# Changing a minibinder against a PaiB-family regulator

The target is a PaiB-family negative transcriptional regulator from Fulvimarina manganoxydans: MYAPPLSRWSDRDELVEAIARLRFATLVTHIDGRYFASPVPMVVRRDGDEVFLETHLARANPHSAIFMGSEAGGAKPSLAIFQGPDAYISPSYYPSKAEHGKVVPTWTYTAVQAEGPVSALSDRKTLLAHLGALTDANEANRERPWSVSDAPADFIDKLTRSIVGLSMHVTRLDGAQKLNQHKPDVDRAGAMTHLSGSTRPGEAAVSELMSEVERLRGQL

The starting design is a 68-residue minibinder: MSKEEKELEELMKKLSELFNKYVEKMGVGSRASSKTVERIYELAAKEAGVDVKEAEILVEFVLDFIAQ

Predicted starting complex, target first:
């Protein structure tokens, strides 16, 4: 993923944590001149210094057919796109507009991309462990977490036959945070203030990210 | 395109390239401090032979509108 140097987000541990917070990706595989893209939840699995991203597809999804037999070799390179919050920034948010008028609109955004070979999970025990890990990661903050074991075992067994579990071995991890870091202090404050009052969830989330970056920049 | 417009386009390209060069040289990214960003503008402006305020305006325009 291209990012201008000032927007580049490169810390591996921060990027893995961002993936865990974002949780949802578009998985892309290119094969034989064709693109397959599936929106999927993903869960992080670590093995020493290695990072894996796990998901599953319905067997009815043609994208799943790409990975048939890949557990024995022939993993397929794929891209997982984790799109974070984004917001349009009006020049009207900037005090510099009133001062000299030499301001233009832009988009602010965050994104993380993971690349690596993807293969099917080899057996039902591994697939069930994946479903448990994905569920537990998404239930962790609930007062009464739901667990896969709360469902009837025969029902779960039937569901596991309808899906293909997938694991990406992450070999490349890239991030971008374009959050007005190149703007003067007054214009960043103006943008943050306007976005913080927004009822649009993406705009409010960008304001929170800008605020976090300002706090960290003040510590540096 | 007028001569003035072509000269401005070349200056914007040069300044944005210098800005990005100094970001890389300082080993910074999306977490760069405001002080570091100000220093980068000063270095790019000095090398390009322009006022720092002009460098800020032109690089901001490039990064906001062109380099997306």
């Amino acid at each position: 993923m291209y990012a201008p140097p000032l927007s580049r987000w490169s810390d591996r541990d921060e990027l893995v944590e961002a993936i865990a917070r974002l949780r949802f990706a578009t998985l892309v595989t290119h094969i034989d001149g064709r693109y397959f893209a599936s929106p999927v939840p993903m869960v992080v699995r670590r093995d020493g210094d290695e990072v894996f991203l796990e998901t599953h597809l319905a067997r009815a999804n043609p994208h799943s057919a790409i990975f048939m037999g890949s557990e024995a070799g022939g993993a397929k390179p794929s891209l997982a796109i984790f799109q974070g919050p984004d917001a349009y920034i009006s020049p009207s948010y900037y005090p510099s507009k009133a001062e000299h008028g030499k301001v233009v609109p832009t988009w602010t955004y965050t994104a993380v991309q993971a690349e690596g070979p993807v293969s099917a999970l080899s057996d039902r025990k591994t697939l069930l462990a994946h479903l448990g890990a994905l569920t537990d990661a998404n239930e962790a903050n609930r007062e009464r977490p739901w667990s896969v074991s709360d469902a009837p075992a025969d029902f779960i067994d039937k569901l596991t036959r309808s899906i293909v579990g997938l694991s990406m071995h992450v070999t490349r991890l890239d991030g971008a945070q374009k959050l007005n870091q190149h703007k003067p202090d007054v214009d960043r404050a103006g943008a943050m203030t306007h976005l913080s009052g927004s009822t649009r969830p993406g705009e409010a989330a960008v304001s929170e990210l800008m605020s976090e970056v300002e706090r960290l920049r003040g510590q540096l | 395109m007028s001569k003035e417009e072509k000269e401005l386009e070349e200056l914007m390209k040069k300044l944005s390239e210098l800005f990005n060069k100094y970001v890389e040289k300082m080993g910074v990214g999306s977490r760069a401090s405001s002080k570091t960003v100000e220093r980068i503008y000063e270095l790019a402006a000095k090398e390009a032979g322009v006022d720092v305020k002009e460098a800020e305006i032109l690089v901001e325009f490039v990064l906001d509108f062109i380099a997306q």

The site includes the target's N-terminal segment around Pro5 and Leu6, the stretches from Glu99 to Tyr109 and Gln177 to Arg188, and the helix bearing Arg217. The binder meets it with three helices and the loop between the first two.

All structures and binding outcomes here are computed, reflecting how a structure prediction model rates each variant's interface, and none is measured. Each mutant makes two changes to the template, the best design so far. Residues belong to the binder unless assigned to the target.

## Ile57 to Thr and Leu63 to Ala

What happens when these two helix 3 side chains shrink?

The modelled interface deteriorates. Ile57 packs against target His100 and Lys102, whereas Thr reaches only Lys102. Ala63 keeps leucine's contact with target His182 and its backbone hydrogen bond to target Lys178. Burying less nonpolar surface at either position may explain the decline.

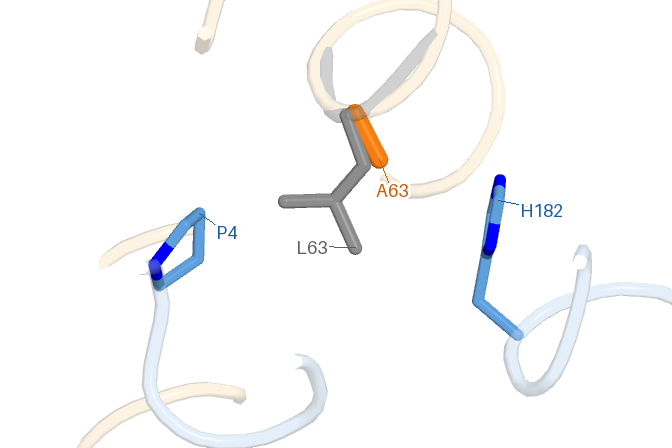
Leu63 to Ala beside target Pro4 and His182, with the old side chain gray, the new one orange and target residues blue. The close-ups each come from a single predicted structure, whose polar contacts are dashed; the discussion ignores those that don't recur across predictions.

## Gly29 to Ala and Tyr41 to Met

How does the binder respond to this pair in the loop and helix 2?

Predicted binding is reduced, and the model cannot place the mutant reliably. In the template, Gly29 grazes target Pro5, Leu6 and Arg8, while Tyr41 hydrogen-bonds to the backbone of target His182. Methionine lacks tyrosine's hydroxyl, and alanine restricts backbone shapes open to glycine. Either could matter.

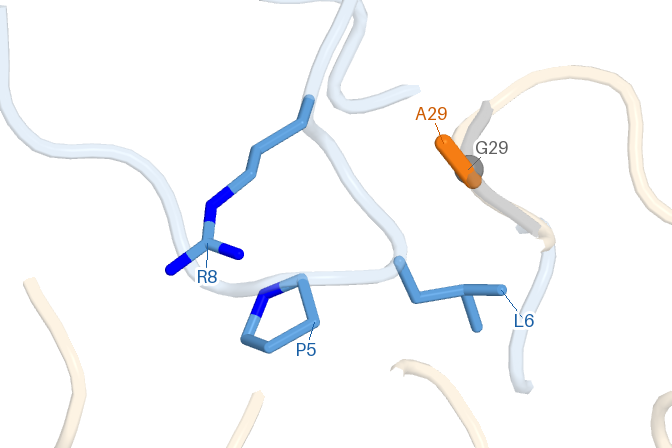
Gly29 to Ala near target Pro5, Leu6 and Arg8.

## Asn20 to Met and Asp64 to Val

What follows when two polar residues become hydrophobic?

The mutant scores far below the template, and its position on the target is uncertain. Asn20, in helix 1, rests against target Pro5. Asp64, in helix 3, touches target Val104 and Thr106, hydrogen-bonds to Thr106 and His182, and forms a salt bridge with Lys183. Valine has no carboxylate to pair with the histidine and lysine, which makes it the likelier cause.

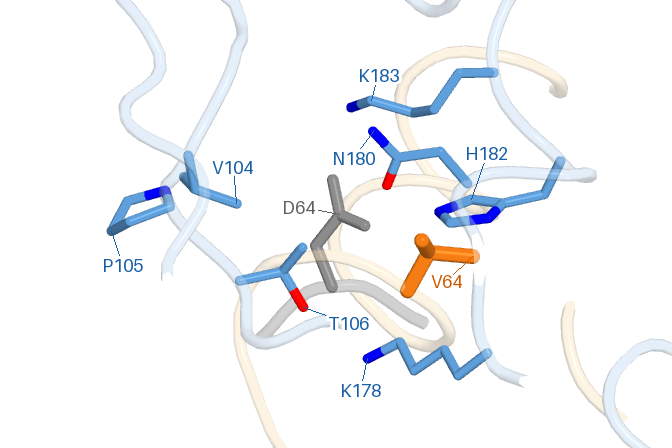
Asp64 to Val, laid onto the template's pose, near target Val104, Thr106, His182 and Lys183.

## Asp64 to Ala and Gln68 to Leu

How do alanine and leucine fare at the binder's C-terminal end?

They are predicted to impair binding severely, and no dependable pose emerges. Gln68 only brushes target Thr106 and Lys178, so it has little to lose. Alanine, like valine, strips away the Asp64 carboxylate, again suggesting that this charge anchors helix 3.

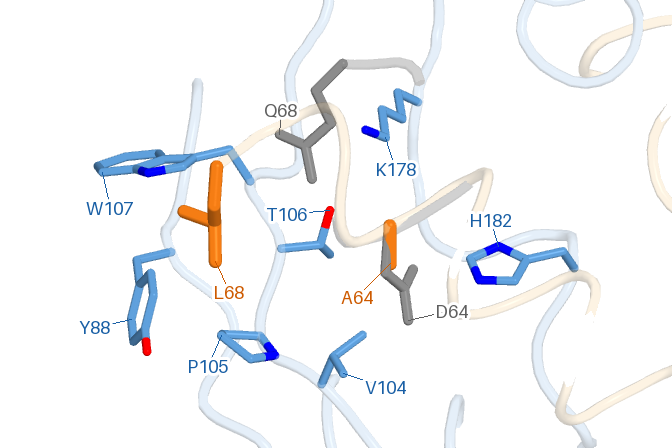
Asp64 to Ala and Gln68 to Leu near target Thr106, Trp107, Lys178 and His182.

## Asn20 to Asp and Ala67 to Lys

What comes of adding an acid to helix 1 and a base near the C-terminus?

The modelled interface improves, and this mutant becomes the template. Asp20 sits against target Pro5 as Asn did. Ala67 has no lasting contact, but the longer lysine lightly touches target Tyr2, Pro4 and Lys178, and Leu63 now packs against that proline. The extra reach may help, though the two changes cannot be separated.

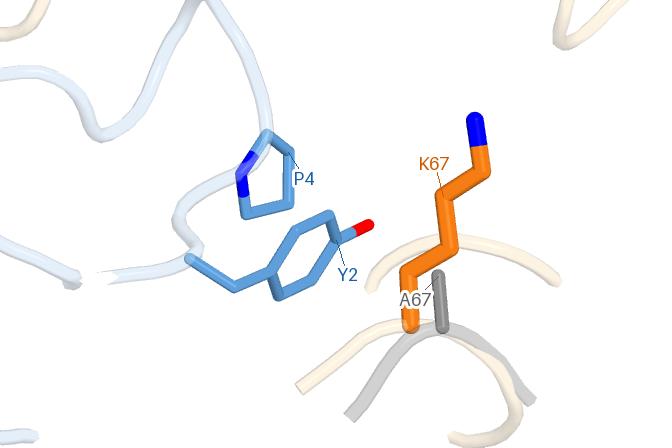
Ala67 to Lys near target Tyr2 and Pro4.

## Leu63 to Val and Phe65 to Leu

Does exchanging one hydrophobic residue for another matter in helix 3?

This mutant is predicted to bind worse. Val63 retains its contacts with target His182 and Lys178 but loses Pro4, which Lys67 now packs against. Leu65 meets target Val104 as Phe did. Both replacements are smaller, and valine is less suited to helices, so looser packing or a less stable helix is plausible.

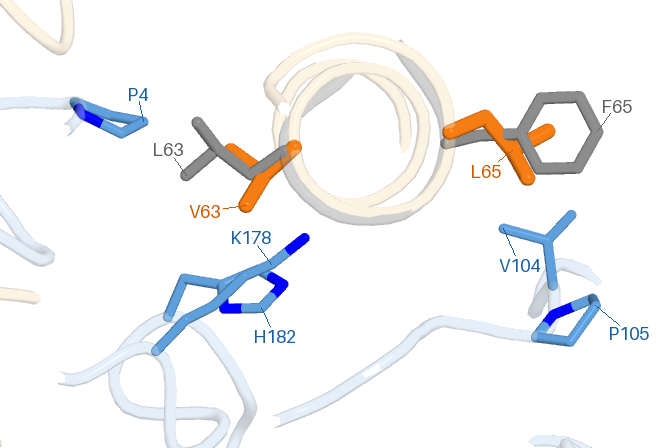
Leu63 to Val and Phe65 to Leu near target Pro4, Val104, Lys178 and His182.

## Val37 to Asn and Phe61 to Gln

What do amides do in place of these nonpolar side chains?

Predicted binding is reduced. In helix 2, Asn37 trades valine's packing on target Leu6 for a hydrogen bond to the backbone of target Gln181. In helix 3, Gln61 stays against target Val104 and adds hydrogen bonds to the target backbone there and at Lys102. Polar groups must shed water to form such bonds, so the gains may not repay the lost hydrophobic cover on Leu6.

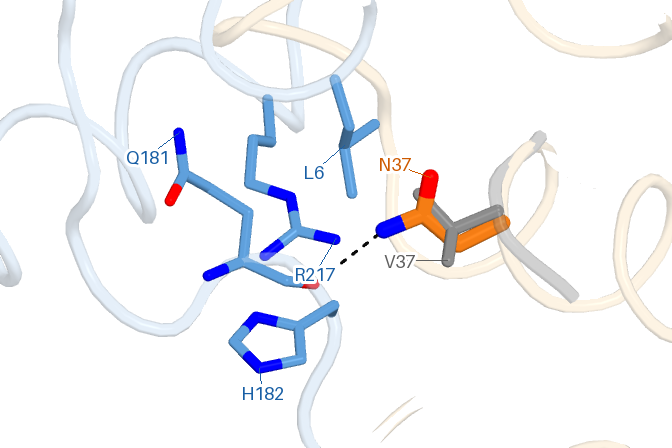
Val37 to Asn near target Leu6 and Gln181.

## Ile57 to Phe and Leu63 to His

How does helix 3 take to rings at these positions?

The mutant scores below the template. Phe57 still packs against target His100 and Lys102, and His63 keeps target Pro4, His182 and Lys178 as partners. The contacts offer no clear explanation, although flat rings may fit less well than branched aliphatic chains.

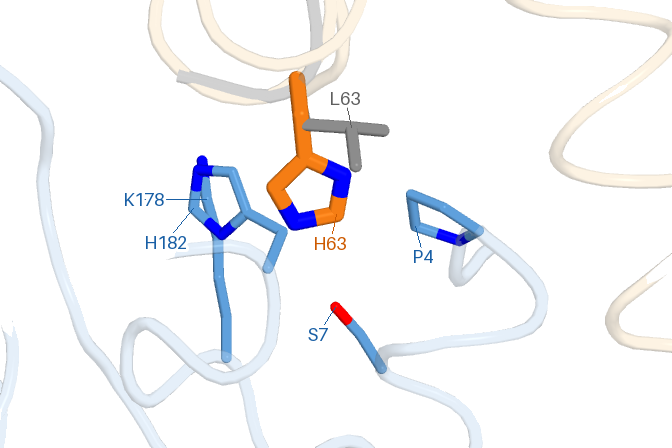
Leu63 to His near target Pro4, Lys178 and His182.

## Glu56 to Gln and Phe61 to Ser

What is the effect of removing a charge and an aromatic ring from helix 3?

Predicted binding is improved, and both changes join the template. Glu56 has no consistent partner, while Gln56 skims target His182, Lys183 and Pro184. Ser61 gives up phenylalanine's packing on target Val104, only brushing it and Lys102, and Leu63 leaves target Pro4. These contacts do not explain the gain, but they suggest that position 61 can do without a large hydrophobic group.

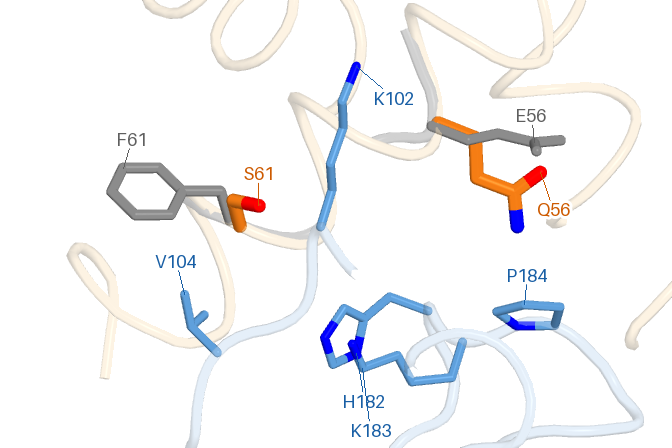
Phe61 to Ser and Glu56 to Gln near target Lys102, Val104, His182, Lys183 and Pro184.

## Tyr41 to Arg and Lys67 to Val

How does the design fare with arginine in helix 2 and valine near its end?

The modelled interface deteriorates sharply. Arg41 makes only glancing contact with target His182, losing tyrosine's hydrogen bond. Val67 replaces lysine's light contacts with packing on target Trp107 and Tyr109 and a backbone hydrogen bond to the latter. Meanwhile, Val23 loses target Leu6, and Glu24 loses a salt bridge with target Arg8. The new contacts seem to come at the expense of helix 1's grip.

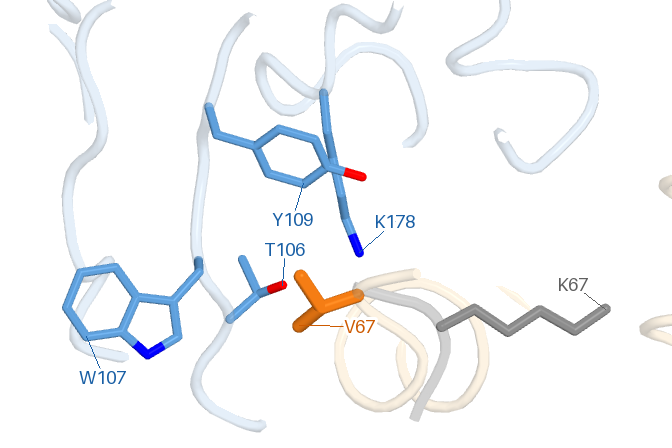
Lys67 to Val, with the old binder laid onto the new pose, near target Thr106, Trp107, Tyr109 and Lys178.

## Asp64 to Trp and Gln68 to Asn

What happens with a large aromatic at 64 and a shorter amide at 68?

The mutant is predicted to bind much worse and has no trustworthy pose. Gln68 hydrogen-bonds to target Lys178 in this template, and asparagine might fall short. Tryptophan cannot replace the salt bridge from Asp64 to target Lys183. Small, branched and bulky replacements have now all accompanied large declines, pointing to the missing carboxylate.

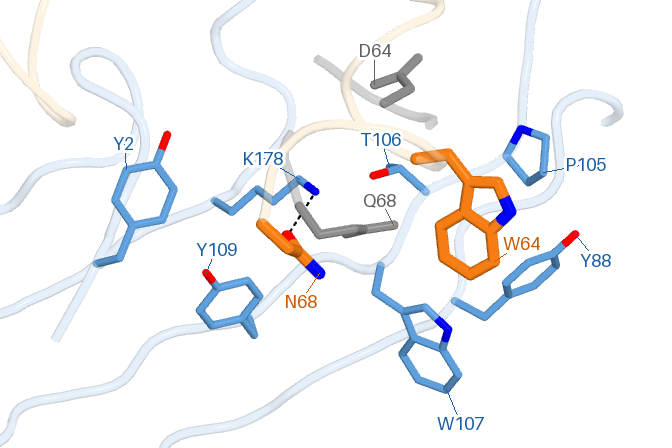
Asp64 to Trp and Gln68 to Asn near target Thr106, Trp107, Tyr109 and Lys178.

## Ala32 to Met and Lys53 to Phe

What does added hydrophobic surface do in the loop and helix 3?

It is predicted to impair binding greatly. Met32 keeps alanine's backbone hydrogen bond to target Arg217 and adds packing on target Leu6. Phe53 swaps lysine's salt bridge with target Glu99 for packing on target His100. Ile57 loses that histidine, and Glu60 stops packing against target Lys183. The added bulk may displace helix 3, compounding the loss of a charge pair.

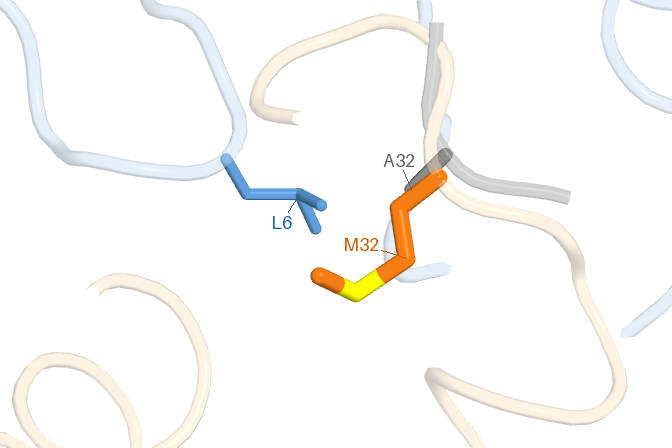
Ala32 to Met beside target Leu6.

## Phe19 to Leu and Arg31 to Phe

How do these changes in helix 1 and the loop play out?

The mutant scores far below the template, and the model is unsure where it sits. In the template, Phe19 packs against target Leu6, while Arg31 forms a salt bridge with target Glu14 and lies against Leu216. Leucine may cover Leu6 less fully, and phenylalanine offers the glutamate no counter-charge.

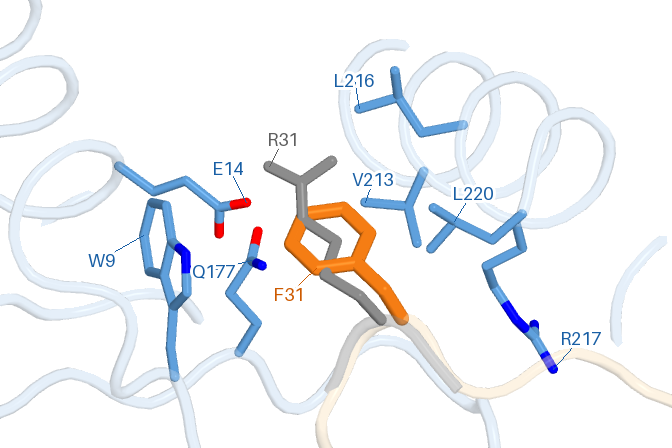
Arg31 to Phe near target Glu14, Leu216 and Arg217.

## Ser34 to Arg and Glu38 to Lys

What results from making helix 2 more positive?

The mutant is predicted to bind better and becomes the template. Ser34 hydrogen-bonds to target Arg188, whereas Arg34 merely places a like charge near it. Neither Glu38 nor Lys38 has a stable partner, though Glu60 gains packing on target Pro184. Direct contacts explain little here. Longer-range attraction to the target's nearby Asp185 and Glu214 is one possibility.

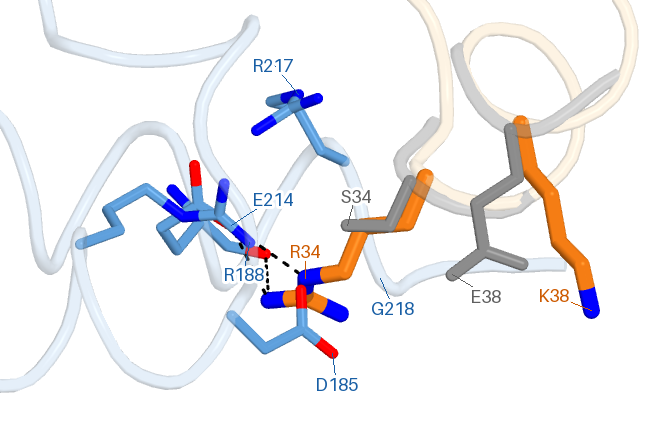
Ser34 to Arg and Glu38 to Lys near target Asp185, Arg188, Glu214 and Arg217.

## Arg34 to Lys and Leu63 to Val

What do two conservative changes do to this template?

Predicted binding is reduced. Lys34 stays near target Arg188 and gains a salt bridge with target Glu214. Val63 keeps leucine's partners, and Lys67 gains a backbone hydrogen bond to target Lys178, but Glu60 loses target Pro184. Valine at 63 also featured in an earlier decline, so it is a suspect, though lysine may contribute.

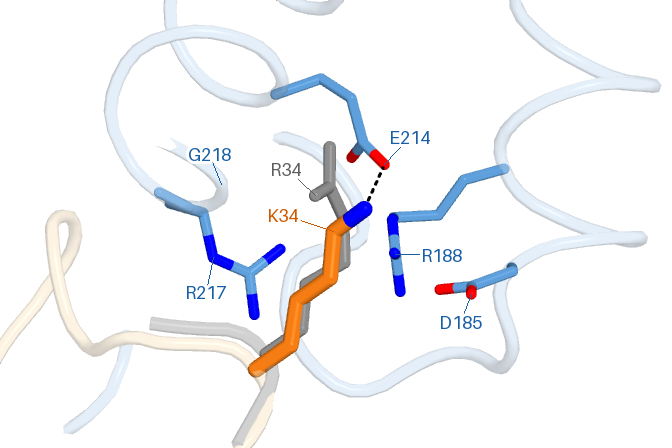
Arg34 to Lys near target Asp185, Arg188 and Glu214.

## Gly29 to Arg and Arg31 to Ser

What happens when the loop's arginine moves two places earlier?

The modelled interface deteriorates greatly. Arg29 only grazes target Leu6 and Asp11. Ser31 loses the salt bridge with target Glu14 and just brushes Arg217. Between them, the unchanged Ser30 loses its hydrogen bonds to the backbone of target Leu6 and Arg8. The loop probably needs glycine's flexibility, arginine's tether or both to stay aligned.

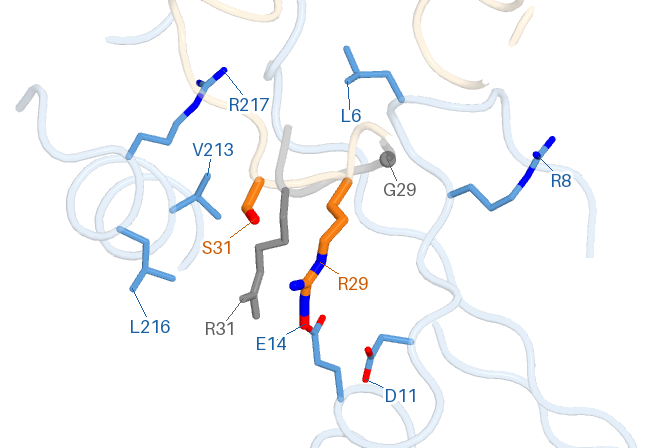
Arg31 to Ser and Gly29 to Arg near target Leu6, Arg8, Asp11, Glu14 and Arg217.

## The resulting design

The best design carries Asn20 to Asp, Ser34 to Arg, Glu38 to Lys, Glu56 to Gln, Phe61 to Ser and Ala67 to Lys. It is predicted to bind far better than the starting design, with a confidently modelled interface.

Its sequence is: MSKEEKELEELMKKLSELFDKYVEKMGVGSRASRKTVKRIYELAAKEAGVDVKEAQILVESVLDFIKQ

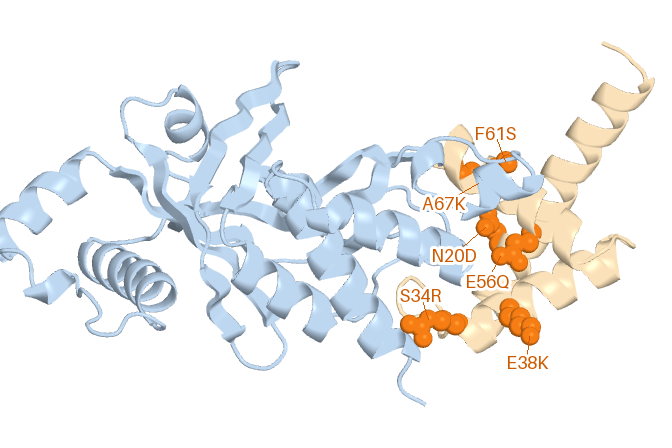
The whole final complex, with the target pale blue, the binder pale orange and side chains that differ from the start as orange spheres.

## What this target wants from a binder

Because changes come in pairs, each single-position preference is an inference. The predictions most consistently favor an acidic Asp64 facing target His182 and Lys183, with Glu60 also pairing with that lysine. They favor a loop of flexible Gly29, hydrogen-bonding Ser30 against the backbone of target Leu6 and Arg8, and positive Arg31 reaching target Glu14.

Around these anchors, the favored design covers target Leu6 with hydrophobic Phe19, Val23 and Val37. It keeps Tyr41 for its hydrogen bond to the backbone of target His182, Lys53 opposite target Glu99, and aliphatic Ile57 and Leu63 for packing. The edges accept polar residues at 20, 56 and 61 and positive ones at 34, 38 and 67.

The predictions disfavor removing the carboxylate at 64, disturbing the loop, replacing Tyr41 or Leu63, and trading salt bridges for hydrophobic bulk. New contacts do not by themselves improve predicted binding, especially when established ones are lost.